# Lab Notebook: A Helical Minibinder Against a Lipocalin-like Domain

The target is a lipocalin-like domain-containing protein from a Myxococcales bacterium.

Target sequence: MRIVSILFAFTLLTACASEHESLQGTWSTNFDTEETITEDAWGANTIDQWDASTNTVIVRTPDDAEWSPGTYSKIIYTDPVEESFYYCIAAFGKETAEAALNEEVSVDDSDPDNAGCGDFAWTKMTLK

Starting binder, the first template: NPMYEKLREEFKKDKSPKALREIKEGLRVMLFNIRSLKKKPSKEDRELVEKILELMEEIDESSQ

Here is the predicted structure of the unmutated complex.
């Protein structure tokens, strides 16, 4: 029953909404950019999957984008503290959601000001 | 673009591994925003993307 499978997946997304809601808002980054997170979007990217049990989000770049249209990225985030959190782009521009999920990056959130996002740094988000 | 210029200036000043990771993340966040937000990028957007990719390559070469 295809309808039952769709409802089950939708129900799982609803169950994770409370942590998802805590990140919703408009945030300034430590690179002087602004990013808005809503129920359905992270900036202009649509939220494909949000797994609050692993603090992992898969986003999809719009199909009409000039670069990397319809590709998937994996974002790992820290729990917000005092109106701030960090995120790490653990996979960037993958052809499928599965490829983004399966990208192996050693992510360590114990000292995000200094390290733990592979060859890149964590981005700090501060609520506006 | 003032953020690009700031990151290039930081690259000139500091080649430590931590600084290079931070500079690369700033460049990647800029790419993420440009590539995700622009349906019809301007000539300036296209030039900025090219500059960003070039600087990322320069950083990677300097750390290899």
């Amino acid at each position: 029953m295809r309808i039952v499978s769709i409802l089950f997946a939708f129900t799982l997304l609803t169950a994770c909404a409370s942590e998802h809601e805590s990140l919703q808002g408009t945030w300034s980054t430590n690179f002087d950019t602004e990013e808005t997170i809503t129920e359905d979007a992270w900036g202009a990217n649509t939220i494909d999957q949000w797994d609050a049990s692993t603090n992992t989000v898969i986003v999809r770049t719009p199909d009409d984008a000039e670069w990397s249209p319809g590709t998937y990225s994996k974002i790992i985030y820290t729990d917000p503290v005092e109106e701030s959190f960090y995120y790490c782009i653990a996979a960037f521009g993958k052809e499928t959601a599965e490829a983004a999920l399966n990208e192996e990056v050693s992510v360590d959130d114990s000292d995000p000001d200094n390290a733990g996002c592979g060859d890149f740094a964590w981005t700090k988000m501060t609520l506006k | 673009n003032p953020m690009y210029e700031k990151l290039r200036e930081e690259f000139k000043k500091d080649k430590s591994p931590k600084a290079l990771r931070e500079i690369k993340e700033g460049l990647r966040v800029m790419l993420f925003n440009i590539r995700s937000l622009k349906k019809k990028p301007s000539k300036e957007d296209r030039e900025l993307v090219e500059k960003i990719l070039e600087l990322m390559e320069e950083i990677d070469e300097s750390s290899q």

Every structure and every binding effect below is a model's prediction, not a measurement, and experiments could turn out differently.

## The middle of helix 2, facing Phe31 and Thr123

Change: V29L/S36M. Predicted effect on the binder's hold on the target: far looser. Both positions are on the binder's helix 2. In the template, Val29 rests against the target's Phe31 and Thr123, while Ser36 hydrogen-bonds the target's Asn45. The model finds no placement it trusts for the variant, so the new contacts are unknown. Methionine cannot replace serine's hydroxyl, which may be part of the loss, but the two mutations are not separated. The template stands.

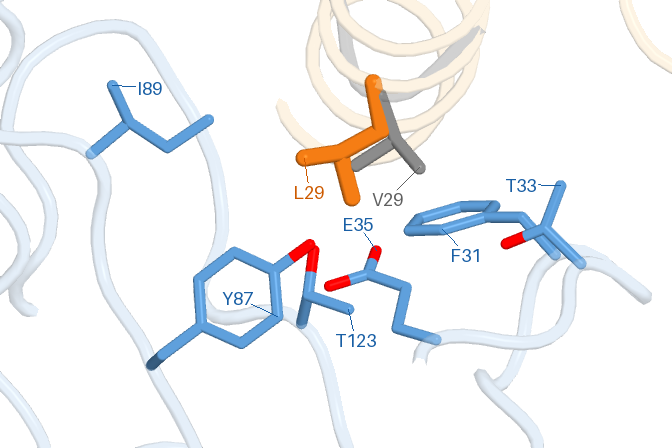
Close-up of V29L, laid onto the earlier design's pose, with the old side chain gray, the new one orange and target residues including Phe31, Ile89 and Thr123 blue. The close-ups each come from a single predicted structure, whose polar contacts are dashed; some don't hold up in repeat predictions, and the text doesn't count them.

In silico, the K18R/E25D variant's affinity falls far below the template's. Lys18, early in helix 2, lies against the target's Asn114. Glu25, mid-helix, touches Phe31, Phe120 and Ala121 and hydrogen-bonds Thr123. Both mutations keep the charge, yet the prediction loses its dependable placement. Aspartate is shorter than glutamate and may reach Thr123 less well. The template is unchanged.

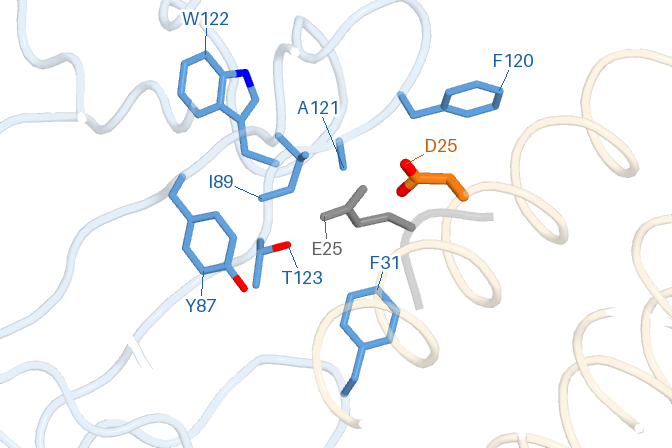
Close-up of E25D, with target residues including Phe31, Phe120, Ala121 and Thr123.

It is predicted binding to the target that is assessed for the G26A variant, and it binds far less strongly than the template. Gly26, also on helix 2, makes only marginal contact with the target's Phe31. Alanine adds a single methyl group, and the model can no longer place the binder with confidence. Perhaps there is little spare room here, though the contacts do not show it directly. Glycine stays in the template.

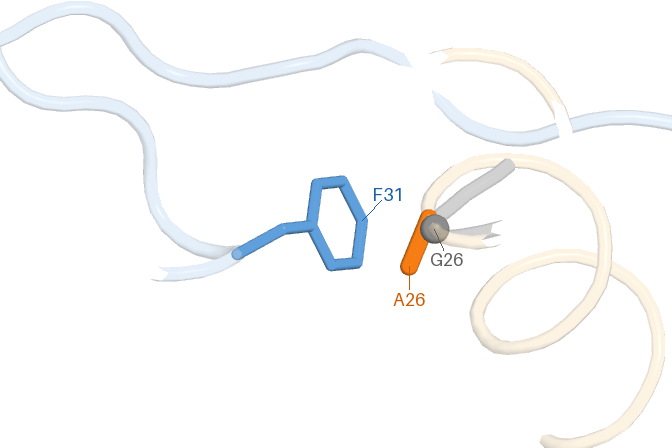
Close-up of G26A, laid onto the earlier design's pose, with the target's Phe31.

The F32Y/N33H variant, set against the template, is predicted to be a far weaker binder of the target. Phe32, on helix 2, sits among the target's Val59, Ile89 and Phe92, a greasy patch on its strands. Its neighbor Asn33 only grazes the target's Thr33 and Glu35. No reliable pose emerges for the variant. Tyrosine would bring a polar hydroxyl toward that patch, a plausible cost, but histidine arrives at the same time and the blame cannot be divided. The template keeps Phe32 and Asn33.

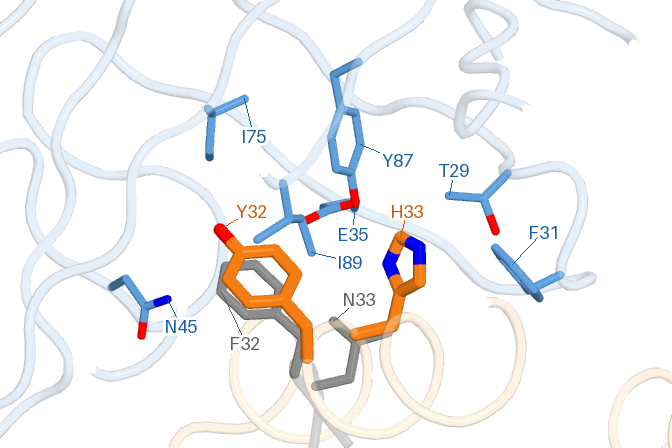
Close-up of F32Y/N33H, with target residues including Phe31, Glu35, Ile75, Tyr87 and Ile89.

Change: E25N/V29I. Predicted effect on the binder's hold on the target: far looser. Glu25 and Val29 sit one helical turn apart, and both touch the target's Phe31 and Thr123. Asparagine removes a negative charge, and isoleucine adds slight bulk. The model commits to no pose, so the contacts cannot say which mutation matters. The template is retained.

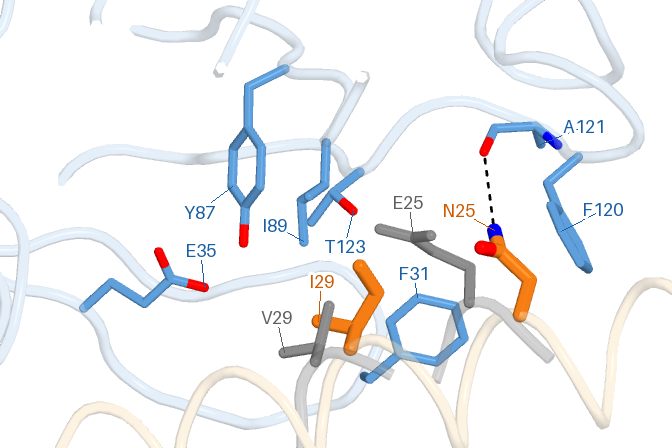
Close-up of E25N/V29I, with target residues including Phe31, Phe120, Ala121 and Thr123.

## Helix 2 and the Trp67 side

In silico, the E25Q/P41F variant's affinity drops far below the template's. Glutamine is close to glutamate in size but uncharged. Pro41, in the loop between helices 2 and 3, rests on the target's Glu66 and Trp67, where phenylalanine would be much larger. The binder's position becomes uncertain in the model. The added bulk at 41 may be hard to fit, but the pair leaves this open. The template does not change.

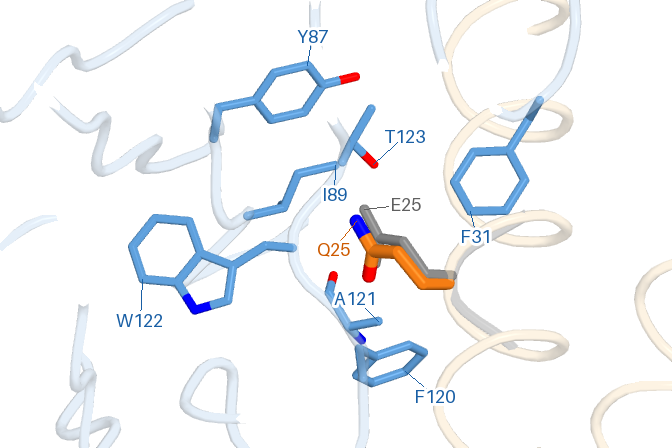
Close-up of E25Q, laid onto the earlier design's pose, with target residues including Phe31, Phe120, Ala121 and Thr123.

It is predicted binding to the target that is assessed for the E25N/R35L variant, and it binds more strongly than the template. Asn25 keeps the hydrogen bond to the target's Thr123 and the contact with Ala121, and adds a hydrogen bond to Ala121's backbone. It gives up Glu25's contacts with Phe31 and Phe120. Leu35, further along helix 2, keeps Arg35's contact with Trp67 and adds Phe92. Elsewhere, Arg46 on helix 3 loses its salt bridge with Glu66. A greasy leucine plausibly suits those aromatic neighbors, but neither mutation can be credited alone. This variant becomes the template.

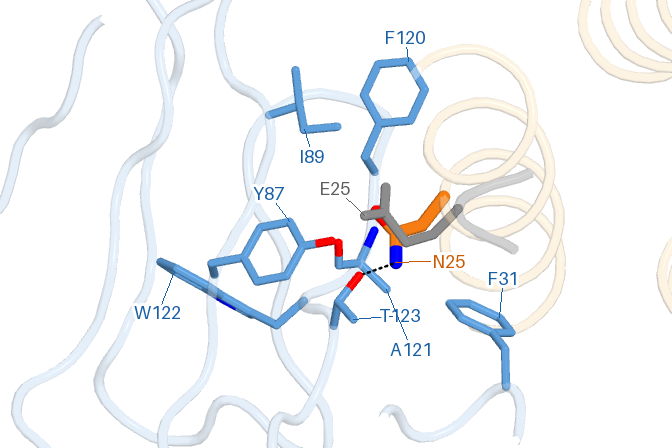
Close-up of E25N, with target residues including Phe31, Phe120, Ala121, Trp122 and Thr123.

The R28E/R46A variant, set against the new template, is predicted to be a far weaker binder of the target. Arg28, on helix 2, hydrogen-bonds the backbone of the target's Ile89 and touches Ile89, Phe92 and Phe120. Arg46, on helix 3, now lies against Trp67. The two mutations remove both arginines' positive charges, and the modelled pose is no longer trustworthy. Losing Arg28's reach to Ile89 is a likely contributor, though Arg46 changes too. The template keeps both arginines.

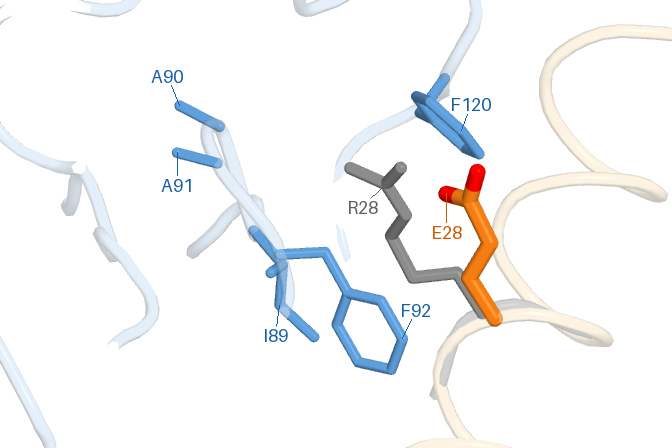
Close-up of R28E, laid onto the earlier design's pose, with target residues including Ile89, Phe92 and Phe120.

Change: S36F/R46K. Predicted effect on the binder's hold on the target: far looser. In this template Ser36 only brushes its surroundings, including the target's Asn45, Thr61 and Pro62, and Arg46 still meets Trp67. Lysine preserves the charge at 46, while phenylalanine is far bulkier than serine. The model offers no placement to rely on. Crowding around position 36 is one possible reading, not an isolated one. Both mutations are dropped.

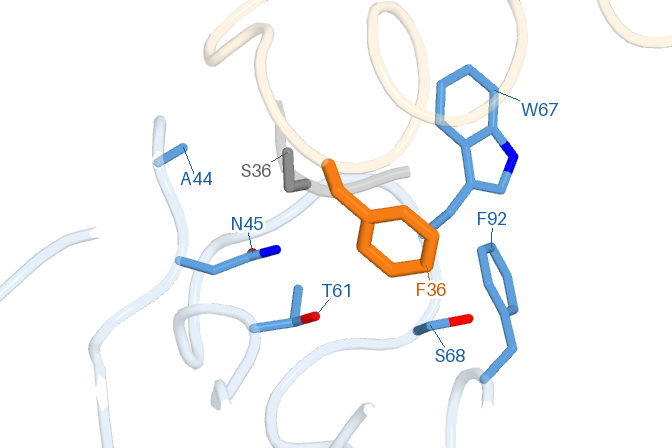
Close-up of S36F, with target residues including Ala44, Asn45, Thr61, Trp67 and Phe92.

## Gly26 and the basic side chains of helix 2

In silico, the G26F variant's affinity declines relative to the template. This time the binder keeps a pose, and Phe26 makes real contact with the target's Phe31. Other contacts shift: Glu22 leaves Ala121, Leu31 leaves Phe92, and the backbone hydrogen bond to Glu66 passes from Leu37 to Lys38. The large ring may win its own contact at the expense of the surrounding fit. The template keeps glycine.

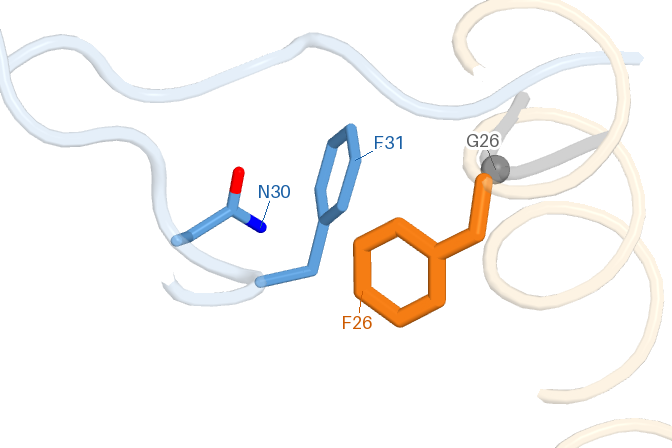
Close-up of G26F, with the target's Asn30 and Phe31.

It is predicted binding to the target that is assessed for the K24V variant, and it binds far less strongly than the template. Lys24, on helix 2, forms a salt bridge with the target's Asp119 and rests on Phe120. Valine is uncharged and shorter, so it cannot make that salt bridge, which probably matters, as this is the only mutation. No confident new contacts can be read. Lysine remains in the template.

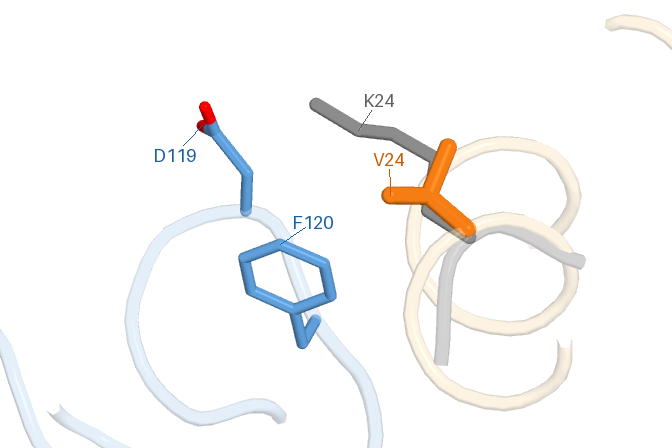
Close-up of K24V, laid onto the earlier design's pose, with the target's Asp119 and Phe120.

The R28E/K38N variant, set against the template, is predicted to be a far weaker binder of the target. Here the model does give a pose, but a different one. Glu28 touches only Phe92, without Arg28's hydrogen bond to the Ile89 backbone. Lys38, in the loop after helix 2, had a salt bridge with the target's Asp64; Asn38 instead hydrogen-bonds Thr36. Both mutations discard a positive charge, a plausible reason for the shift. The template is kept.

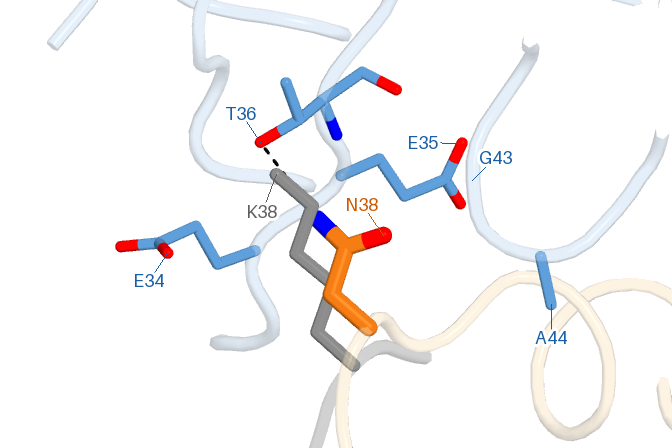
Close-up of K38N, with the old binder laid onto the new pose and target residues including Glu35, Thr36 and Ala44.

Change: R21D/R28F. Predicted effect on the binder's hold on the target: far looser. Arg21, near the start of helix 2, hydrogen-bonds the backbone of the target's Asn114, touches Asp119, Phe120 and Ala121, and shares a backbone-to-backbone hydrogen bond with Ala121. With aspartate there and phenylalanine at 28, the pose becomes unreliable. An acid beside Asp119 would probably be repelled, but the effect of R28F is mixed in. The template still carries both arginines.

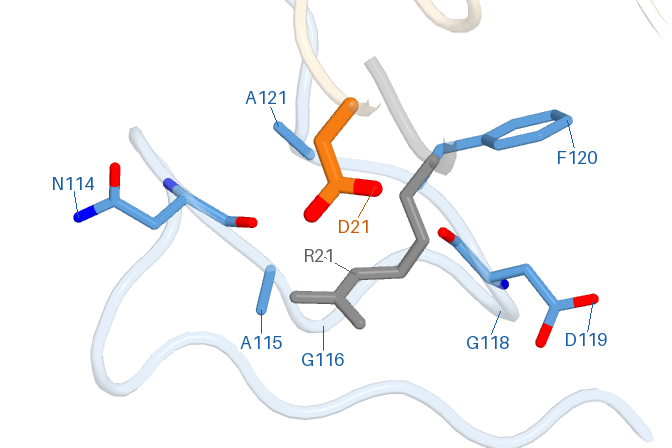
Close-up of R21D, with target residues including Asn114, Asp119, Phe120 and Ala121.

## The loop after helix 2, and the start of that helix

In silico, the L37K variant's affinity is about on par with the template's. Leu37, in the loop, contributes a backbone-to-backbone hydrogen bond with the target's Glu66. Lys37 settles into no lasting contact, and that bond goes. Since the leucine side chain had no notable contact of its own, swapping it may cost little. The template remains as it was, with Leu37.

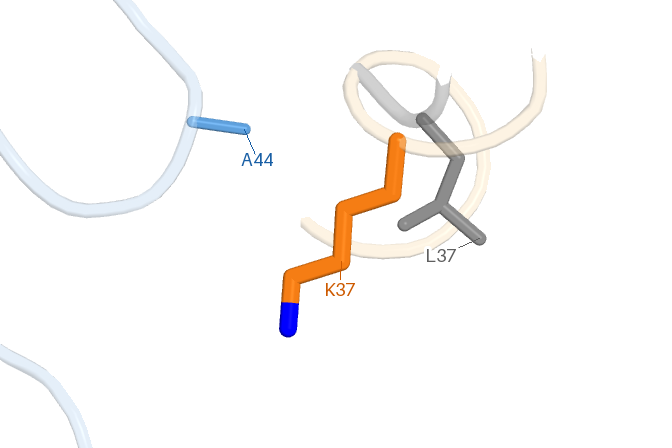
Close-up of L37K, with the target's Ala44.

It is predicted binding to the target that is assessed for the R21E variant, and it binds far less strongly than the template. The mutation stands alone, replacing the arginine that spans Asn114 to Ala121 with an acid. The model loses confidence in where the binder sits. Reversing the charge next to Asp119 is the likeliest reason. Arginine stays.

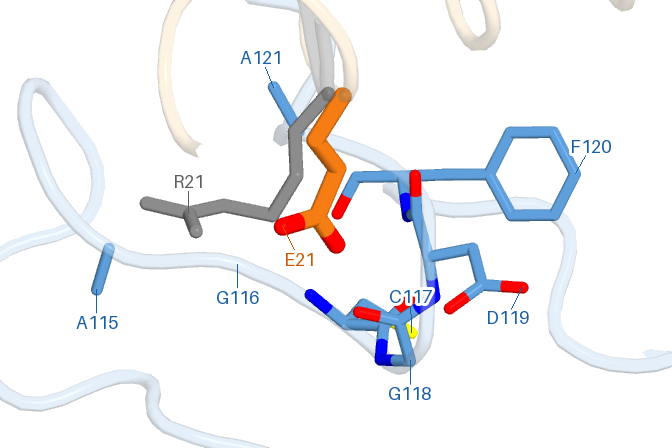
Close-up of R21E, laid onto the earlier design's pose, with target residues including Asp119, Phe120 and Ala121.

The M3L/L37P variant, set against the template, is predicted to be a stronger binder of the target. Leu3, on helix 1, keeps Met3's contact with Phe31. Pro37 lies against the target's Ala44 and Pro62, where Leu37 had offered only its backbone bond to Glu66. Lys38 takes over that bond, giving up its contacts with Pro62 and Asp64, and Lys39 now touches Asp64. Proline's nonpolar surface plausibly suits Ala44 and Pro62, but the gain belongs to the pair. Both mutations enter the template.

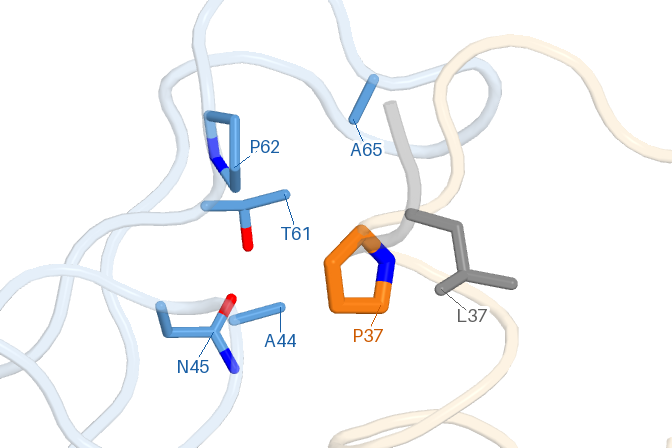
Close-up of L37P, with target residues including Ala44, Asn45, Thr61 and Pro62.

Change: E22K. Predicted effect on the binder's hold on the target: tighter. Glu22, near the start of helix 2, touched only the target's Ala121. Lys22 instead reaches Asp113 and hydrogen-bonds Asn114. Nearby, Asn25 gains Phe120 but loses its hydrogen bond to Ala121's backbone, and Arg46 leaves Trp67. Trading a negative charge for a positive one beside Asp113 is a natural explanation, and no other mutation shares the credit. Lys22 joins the template.

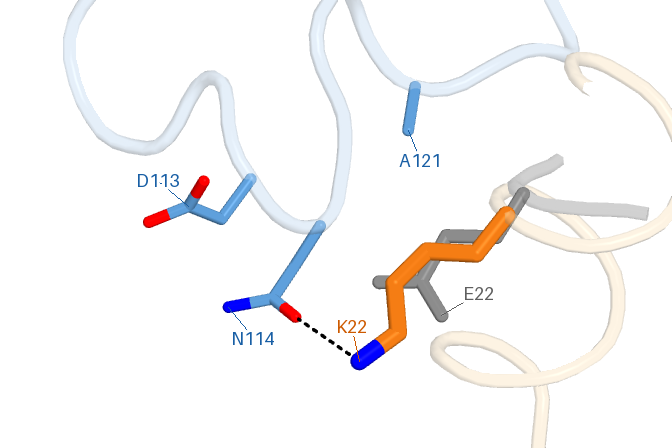
Close-up of E22K, with the target's Asp113, Asn114 and Ala121.

In silico, the R28I/K39R variant's affinity drops far below the template's. Arg39 keeps Lys39's contact and salt bridge with the target's Asp64. Ile28 keeps only Phe120, losing both the contact with Ile89 and the hydrogen bond to its backbone, and Arg21 loses Ala121. The preserved contacts at 39 point toward position 28 as the problem, without proving it. The template is not replaced.

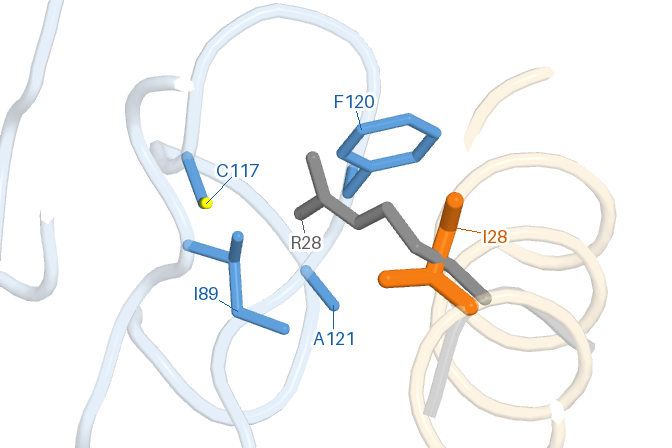
Close-up of R28I, with the target's Ile89, Cys117, Phe120 and Ala121.

## The whole interface

The best design is therefore the E22K variant, which carries M3L, E22K, E25N, R35L and L37P relative to the starting binder. It is predicted to bind far more strongly than that start.

Final binder: NPLYEKLREEFKKDKSPKALRKIKNGLRVMLFNILSPKKKPSKEDRELVEKILELMEEIDESSQ

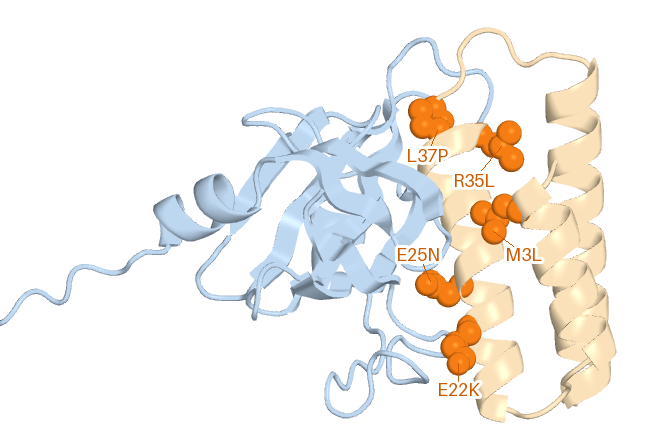
The whole final complex, with the target pale blue, the binder pale orange and the side chains that differ from the start shown as orange spheres.

The predictions favor a binder that places helix 2 across the target, with positive side chains near its acidic loops. Arg21 is the firmest case: glutamate fails there alone, and aspartate fails in a pair. Lys24 is also needed, as valine alone is far worse. Lysine at 22 is a clear gain beside Asp113. At 28, glutamate, phenylalanine and isoleucine all accompany large predicted losses, always with a second mutation, so arginine is the safe choice.

Position 26 favors glycine: alanine and phenylalanine both lose when tested alone, although alanine's larger loss means size is not the whole story. Phe32 fills the greasy patch of Val59, Ile75, Ile89 and Phe92, and polar additions there look risky. Val29 is best left alone, since leucine and isoleucine appear only in losing pairs.

Position 25 favors asparagine with more doubt: it belongs to one improved pair and one far weaker one. Leu35 came with it and shows no notable contact in the final model, so its value is unsettled. In the loop, position 37 tolerates lysine, while proline is favored only as part of a pair with Leu3. Around Glu66 and Trp67, Pro41 and Arg46 are best kept, though their replacements were never tested alone. Above all, the predictions advise against acids facing Asp119, and against giving up Arg28's hold on Ile89.